# Shaping a minibinder for a Sphingomonas SRPBCC protein

A histidine sits on a strand of this target, a polar ring among largely hydrophobic neighbours. The target is an SRPBCC domain-containing protein from Sphingomonas sp. A2-49, and the binder is a helical miniprotein of 76 residues.

Target sequence: MFEVDSSLALPVPVGRVWRVLSDFNHYRDWHPFVTLKGEATLGSVLELEHKTRIRSLPPIAAQAKVTRFEPNASIAWKIGLGGLVGVEEGFELQKTEHGTEVKHRMRCSGIVALLGIGPVQRRMDRALALTNRSLSNFLARGTTITRAAPMRGSAPTRKRSDTRGRR

Starting binder: SQLKRIILIIVYWAAEAFIESGDEDDSEKLADKLRRLFRVVEEDDDDDDPEFREILKEFDKVFDGAFKALADAVKN

Modelled complex:
Amino acid sequence: MFEVDSSLALPVPVGRVWRVLSDFNHYRDWHPFVTLKGEATLGSVLELEHKTRIRSLPPIAAQAKVTRFEPNASIAWKIGLGGLVGVEEGFELQKTEHGTEVKHRMRCSGIVALLGIGPVQRRMDRALALTNRSLSNFLARGTTITRAAPMRGSAPTRKRSDTRGRR
Amino acid sequence: SQLKRIILIIVYWAAEAFIESGDEDDSEKLADKLRRLFRVVEEDDDDDDPEFREILKEFDKVFDGAFKALADAVKN
């Protein structure tokens, strides 16, 4: 067994984090390494594509299965074949005083765990860090909702407010 | 096959780590091996694929014997 994990503290309510993590069809908008397609239910089969950074190497397609699905608490999917080989990526959420704590884990099992050597471990640590940063950035954009003033200067819906009209 | 595609993802992760840290010539040779492996997976979906296993063993020189074990597992 070989696994890599990390923790991420987000100043965002757990429900908002959950909506992003459980929206498999929009992983392409934030997840730096994978895209997913399929239903957000326990045991569903997802179409997964792993992006590559190597010229002339297309994304690598595989099928994944949702292995954990507890709203606002736990989500994971696994590519694998019985107990022979498996790679699982998952998230555990816990509400905190200032937002949400996210425990992010990738776990290799079966014969694939034999690759739990230095270069692979370092690559996986960086992959988790990049994914965590991308998730944080994506949620921060959602928290600000819109680009506040610059791109909306020509559409002053704010002046349509009756409170503004009293001035 | 699903098994070969999972192994291809794992080999990609290992290869990427070396490509990022190796010199340009060694990195391109490794990338070419990975492109060959991908093409073999796309051309033959059979789990028992001698060409896939042979290419996978070529990575062993770089990855401390781990890919020999993976190649042997594909045979079974």

The histidine is the target's H50. Around it lie a greasy surface that includes I60, I79 and V87, a loop running from K51 to P59, and a helix bearing R123 and R126. The binder lays its first helix across this site, with support from its second and fourth. Every structure here, and every gain, loss or lack of change, comes from calculation rather than experiment.

## W13M

What happens if the binder's W13, in helix 1, becomes methionine?

Result: The mutant is predicted to bind far more weakly than the starting design. Tryptophan hydrogen-bonds to the target's H50 and nestles against V87, M106, R123 and M124. Methionine reaches only H50 and M106 and makes no hydrogen bond. The pocket appears to need the broad ring, its polar NH, or both.

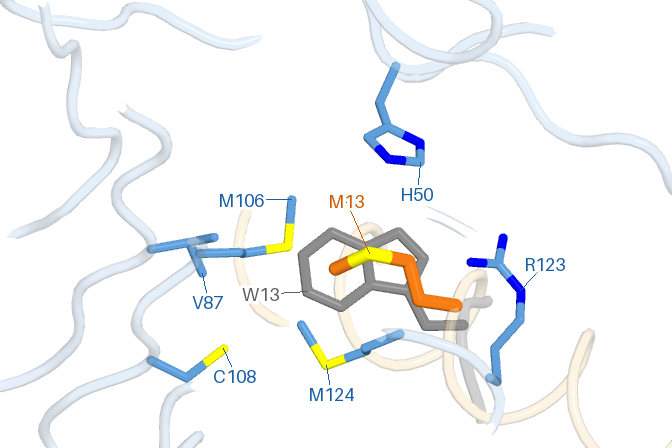
W13M beside the target's H50, V87, M106, R123 and M124, with the old side chain gray, the new one orange and target residues blue. Here and below, any dashes link polar atoms that lie close in one sampled model; only those that persist from model to model count as bonds in the text.

## L3I + L34I

Does it matter if leucines in binder helices 1 and 2 become isoleucines?

Result: The pair is predicted to be damaging. Position 34 still meets the target's L57, but position 3 lets go of L81, L84 and V85. Branching nearer the backbone may spoil that fit, though neither mutation is tested alone.

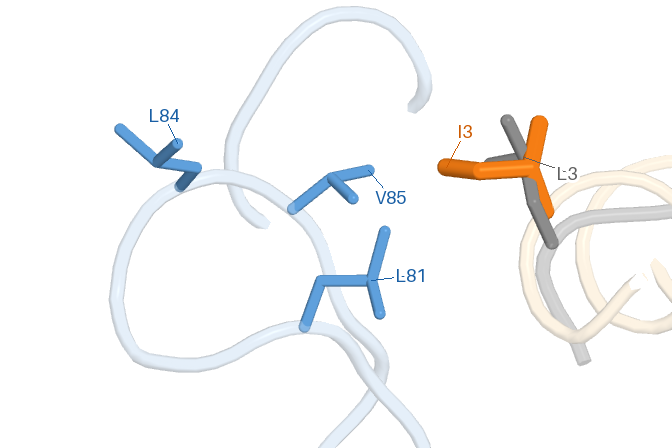
L3I with the target's L81, L84 and V85.

## Y12F + F18Q

How does helix 1 fare with Y12F and F18Q together?

Result: This mutant is predicted to bind more weakly. Without its hydroxyl, binder residue 12 loses the hydrogen bond to the target's R53 backbone, along with contact to H50 and I54. Residue 18 trades the target's P119 for a hydrogen bond to R123. The whole binder also shifts, so the lost hydroxyl is only one possible cause.

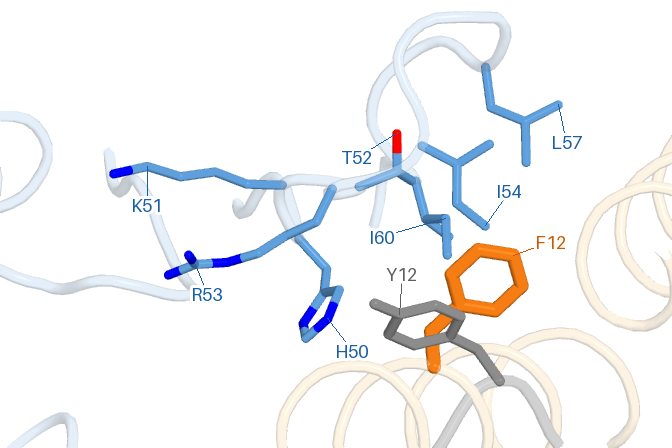
Y12F among the target's H50, T52, R53, I54, L57 and I60.

## F18K

What does lysine do in place of the binder's F18?

Result: F18K is predicted to be advantageous, and it becomes the running best. Phenylalanine rests against the target's P119, whereas lysine finds no lasting partner, so the contacts do not explain the gain. Perhaps this edge of helix 1 is exposed enough to suit a charged side chain.

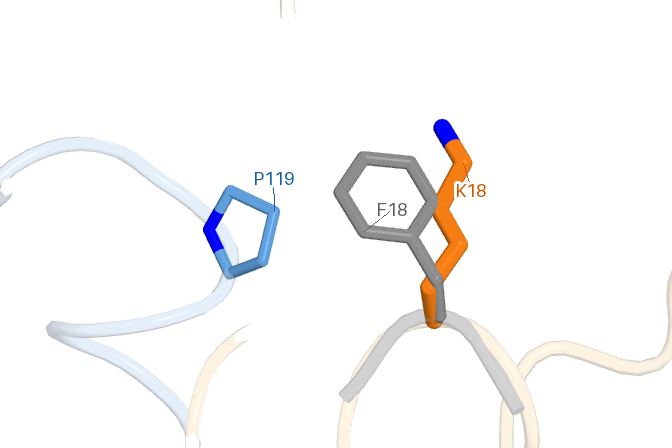
F18K near the target's P119.

## R5E + F63M

With K18 in place, what follows from R5E in helix 1 and F63M in helix 3?

Result: The combination is predicted to be severely damaging. The binder's R5 donates a hydrogen bond to the target's A61 backbone; glutamate cannot, and merely grazes that strand. The binder's Q2 also loses its bond to the target's Q63 backbone. Binder residue 63 leaves the target's P119 and only brushes I117. A loosened hold on the strand is a plausible cause, but either mutation could contribute.

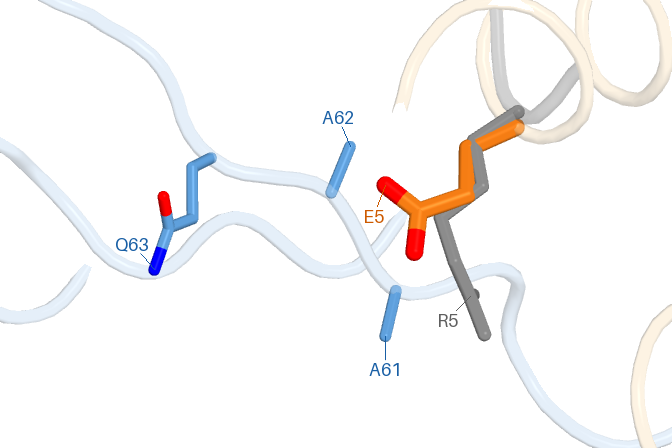
R5E beside the target's A61, A62 and Q63.

## L3F + R5M

What if helix 1 takes phenylalanine at position 3 and methionine at position 5?

Result: The mutant is predicted to bind more weakly than the running best. Binder residue 3, which in that design leans on the target's I111, now meets V85. Methionine lies against the target's I60 but gives up the hydrogen bond to A61. That bond may matter more than the greasy contact replacing it, although L3F clouds the comparison.

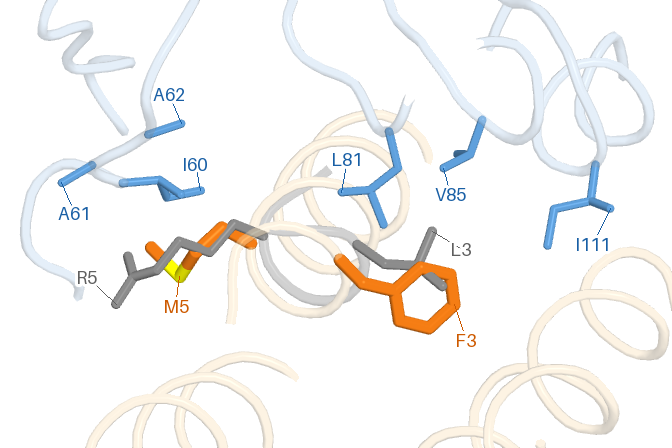
L3F + R5M with the target's I60, A61, A62, L81, V85 and I111.

## I6T + A66Q

How do polar side chains fare at position 6 in helix 1 and position 66 in helix 4?

Result: This mutant is predicted to bind more tightly, and both mutations join F18K in the running best. Threonine keeps isoleucine's contacts with the target's I79 and G80, exchanges V112 for V85, and adds a hydrogen bond to the G80 backbone. Its methyl and hydroxyl suit a greasy spot with an accessible backbone group. The binder's Q66, like the alanine before it, only skims the target near L115 and I117. The new bond is an appealing explanation, but the gain belongs to the pair.

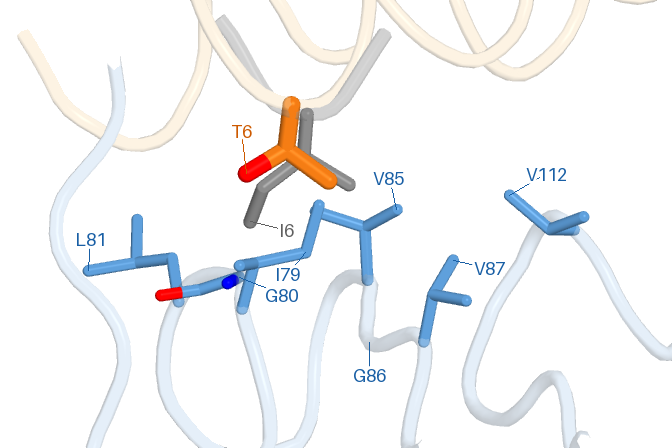
I6T with the target's I79, G80, V85 and V112.

## I10L + D25A

What comes of I10L in helix 1 with D25A in helix 2?

Result: The pair is predicted to be tolerated, with no clear gain, so the running best stands. Leucine preserves contact with the target's V87 and V112 and adds L115, suggesting room for either aliphatic shape. Binder residue 25 stays clear of the target in both forms.

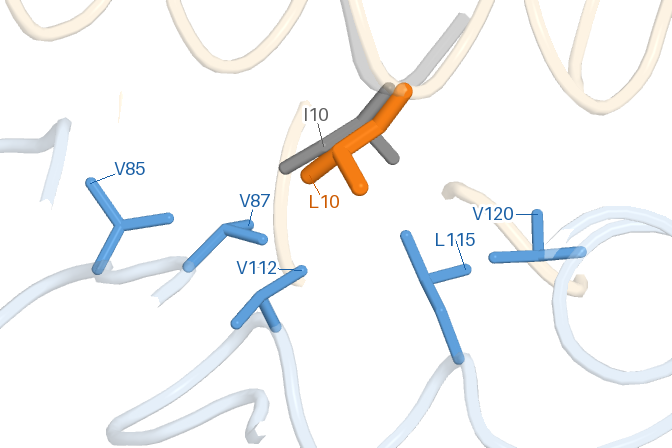
I10L with the target's V87, V112 and L115.

## A31K + F38Y

How does helix 2 respond to a lysine at 31 and a tyrosine at 38?

Result: Predicted binding is about the same, and neither mutation is kept. Tyrosine covers the target's L57, P58 and I60 as phenylalanine does. Lysine reaches the target's I54, which alanine hardly meets, while the binder's L34 loses L57. These small changes may offset each other.

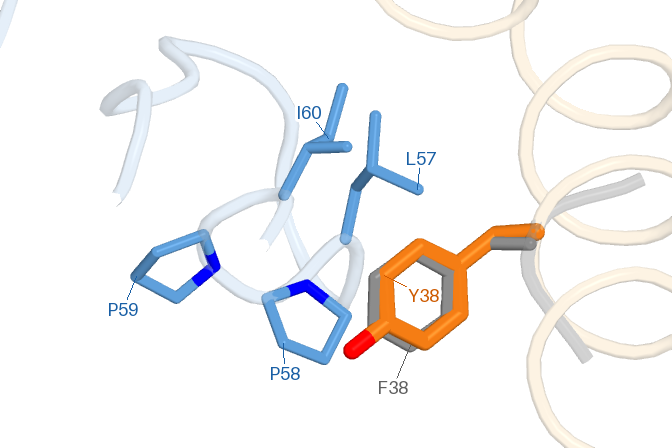
F38Y against the target's L57, P58 and I60.

## E20A + R35K

What is the effect of E20A in helix 1 with R35K in helix 2?

Result: Together they are predicted to be damaging. Alanine gives up the salt bridges from the binder's E20 to the target's R53 and R126. Lysine keeps the charge at position 35, but lies against the target's L57 instead of hydrogen-bonding to the R55 backbone. Either polar loss could account for the outcome.

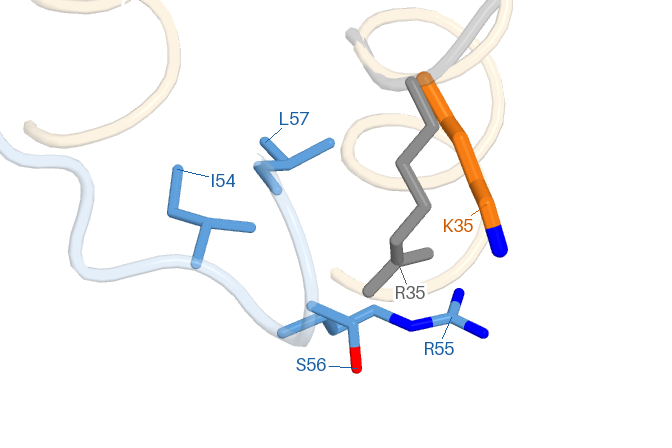
R35K beside the target's I54, R55, S56 and L57.

## I9R

What happens when arginine replaces I9 in helix 1?

Result: I9R is predicted to bind more weakly. Isoleucine fits among the target's H50, I60 and I79, while arginine retains only H50. The binder's T6 also loses its bond to G80. A long, charged side chain probably fits poorly in this hydrophobic recess and disturbs its neighbours.

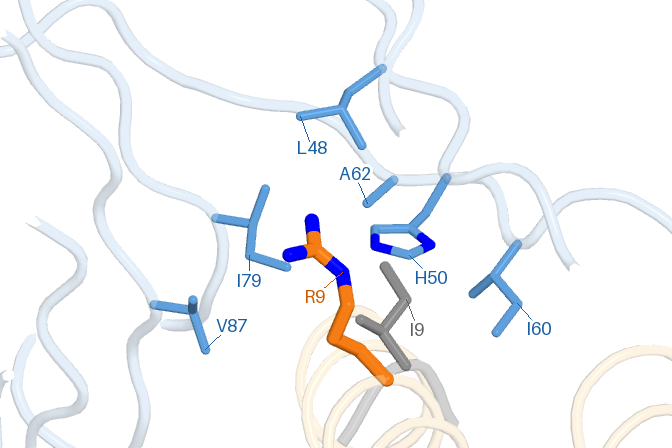
I9R among the target's H50, I60 and I79.

## F38Y + F63V

How does F38Y fare when its partner is F63V in helix 3?

Result: This pairing is predicted to be damaging. Tyrosine again keeps the target's L57, P58 and I60, and valine loses only a faint touch on P119, so the contacts explain little. Since F38Y is tolerated alongside A31K, suspicion falls on F63V, which might loosen the binder's own core.

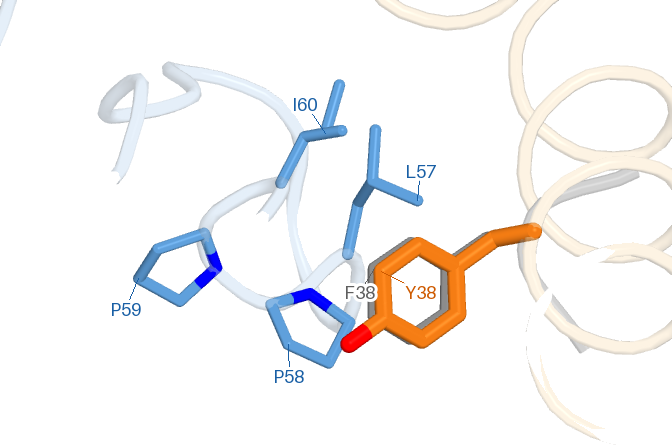
F38Y with the target's L57, P58, P59 and I60.

## E16R + F67W

What follows from a charge reversal in helix 1 and a larger ring in helix 4?

Result: The mutant is predicted to bind more weakly. The binder's E16 forms salt bridges with the target's R53 and R123; arginine loses them and puts positive charge beside R123. At binder position 67, tryptophan meets the target's L115 rather than I117. Repulsion is a likely contributor, though the larger ring may share the blame.

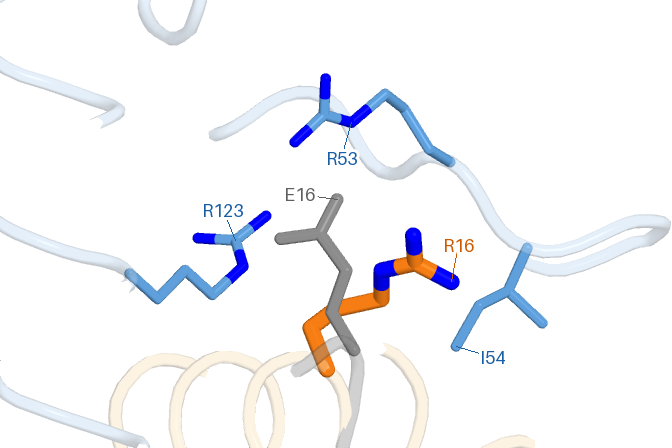
E16R with the target's R53, I54 and R123.

## E16M + A17E

What if methionine takes position 16 and the glutamate moves one step along helix 1?

Result: The exchange is predicted to be tolerated, leaving the running best unchanged. Methionine loses the salt bridges but lies along the target's R53, I54 and R123. The binder's E17 keeps alanine's contact with P119 and pairs with the target's R122 and R126, while E20 picks up R123. The arginines seem to accept acidic partners from more than one position.

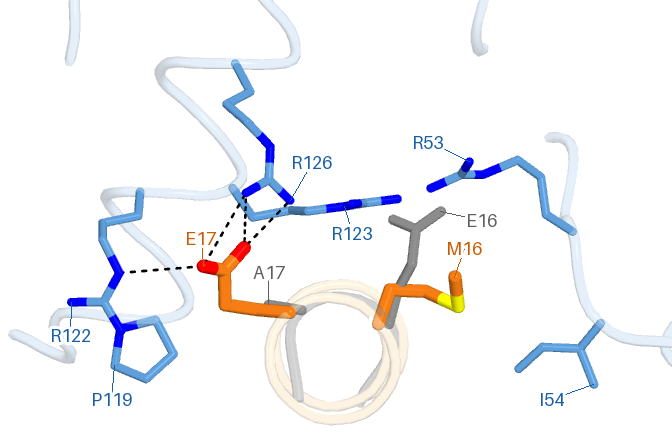
E16M + A17E with the target's R53, I54, P119, R122, R123 and R126.

## Q2N

Does shortening the amide side chain at the start of helix 1 matter?

Result: Q2N is predicted to be neutral and is not carried forward. Asparagine keeps glutamine's contact and backbone hydrogen bond with the target's Q63, and adds a bond to the G80 backbone. An extra hydrogen bond need not improve predicted binding.

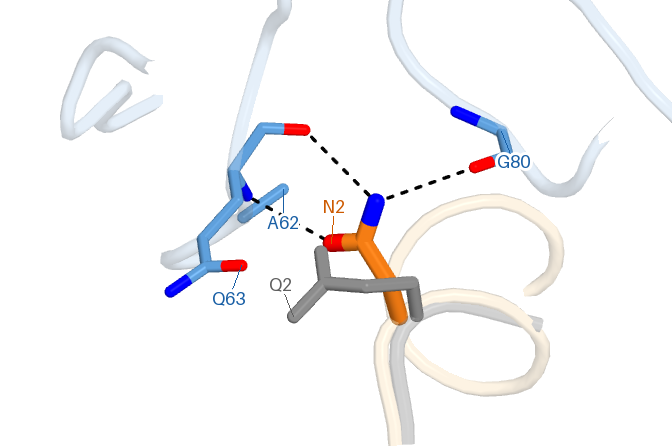
Q2N near the target's A62, Q63 and G80.

## What this target wants from a binder

The best design carries I6T + F18K + A66Q. It is predicted to bind far more tightly than the starting design, and its modelled interface is a confident one.

Final binder: SQLKRTILIIVYWAAEAKIESGDEDDSEKLADKLRRLFRVVEEDDDDDDPEFREILKEFDKVFDGQFKALADAVKN

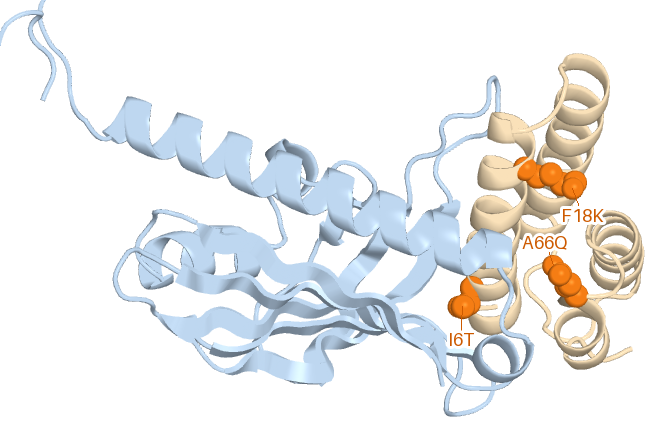
The whole final complex, with the target pale blue, the binder pale orange and the side chains that differ from the start as orange spheres.

The predictions favor a first helix anchored by tryptophan at 13, against the target's H50, with isoleucine at 9 and isoleucine or leucine at 10. Tyrosine at 12 and an aromatic ring at 38 cover the target's loop around L57, while leucine at 3 meets L81, L84 and V85.

Around this core, they favor side chains that hydrogen-bond to the target's backbone: an amide at 2, threonine at 6 and arginines at 5 and 35. Acidic residues at 20 and at 16 or 17 suit the target's arginines. At the margins, lysine is preferred to phenylalanine at 18, and glutamine at 66 accompanies T6.

The clearest things to avoid are replacing W13 with a slimmer side chain and putting charge at 9. With less certainty, because these mutations come in pairs, the predictions also disfavor positive charge at 16, a smaller residue in place of the binder's F63, and giving up the backbone hydrogen bonds from positions 5, 12 and 35.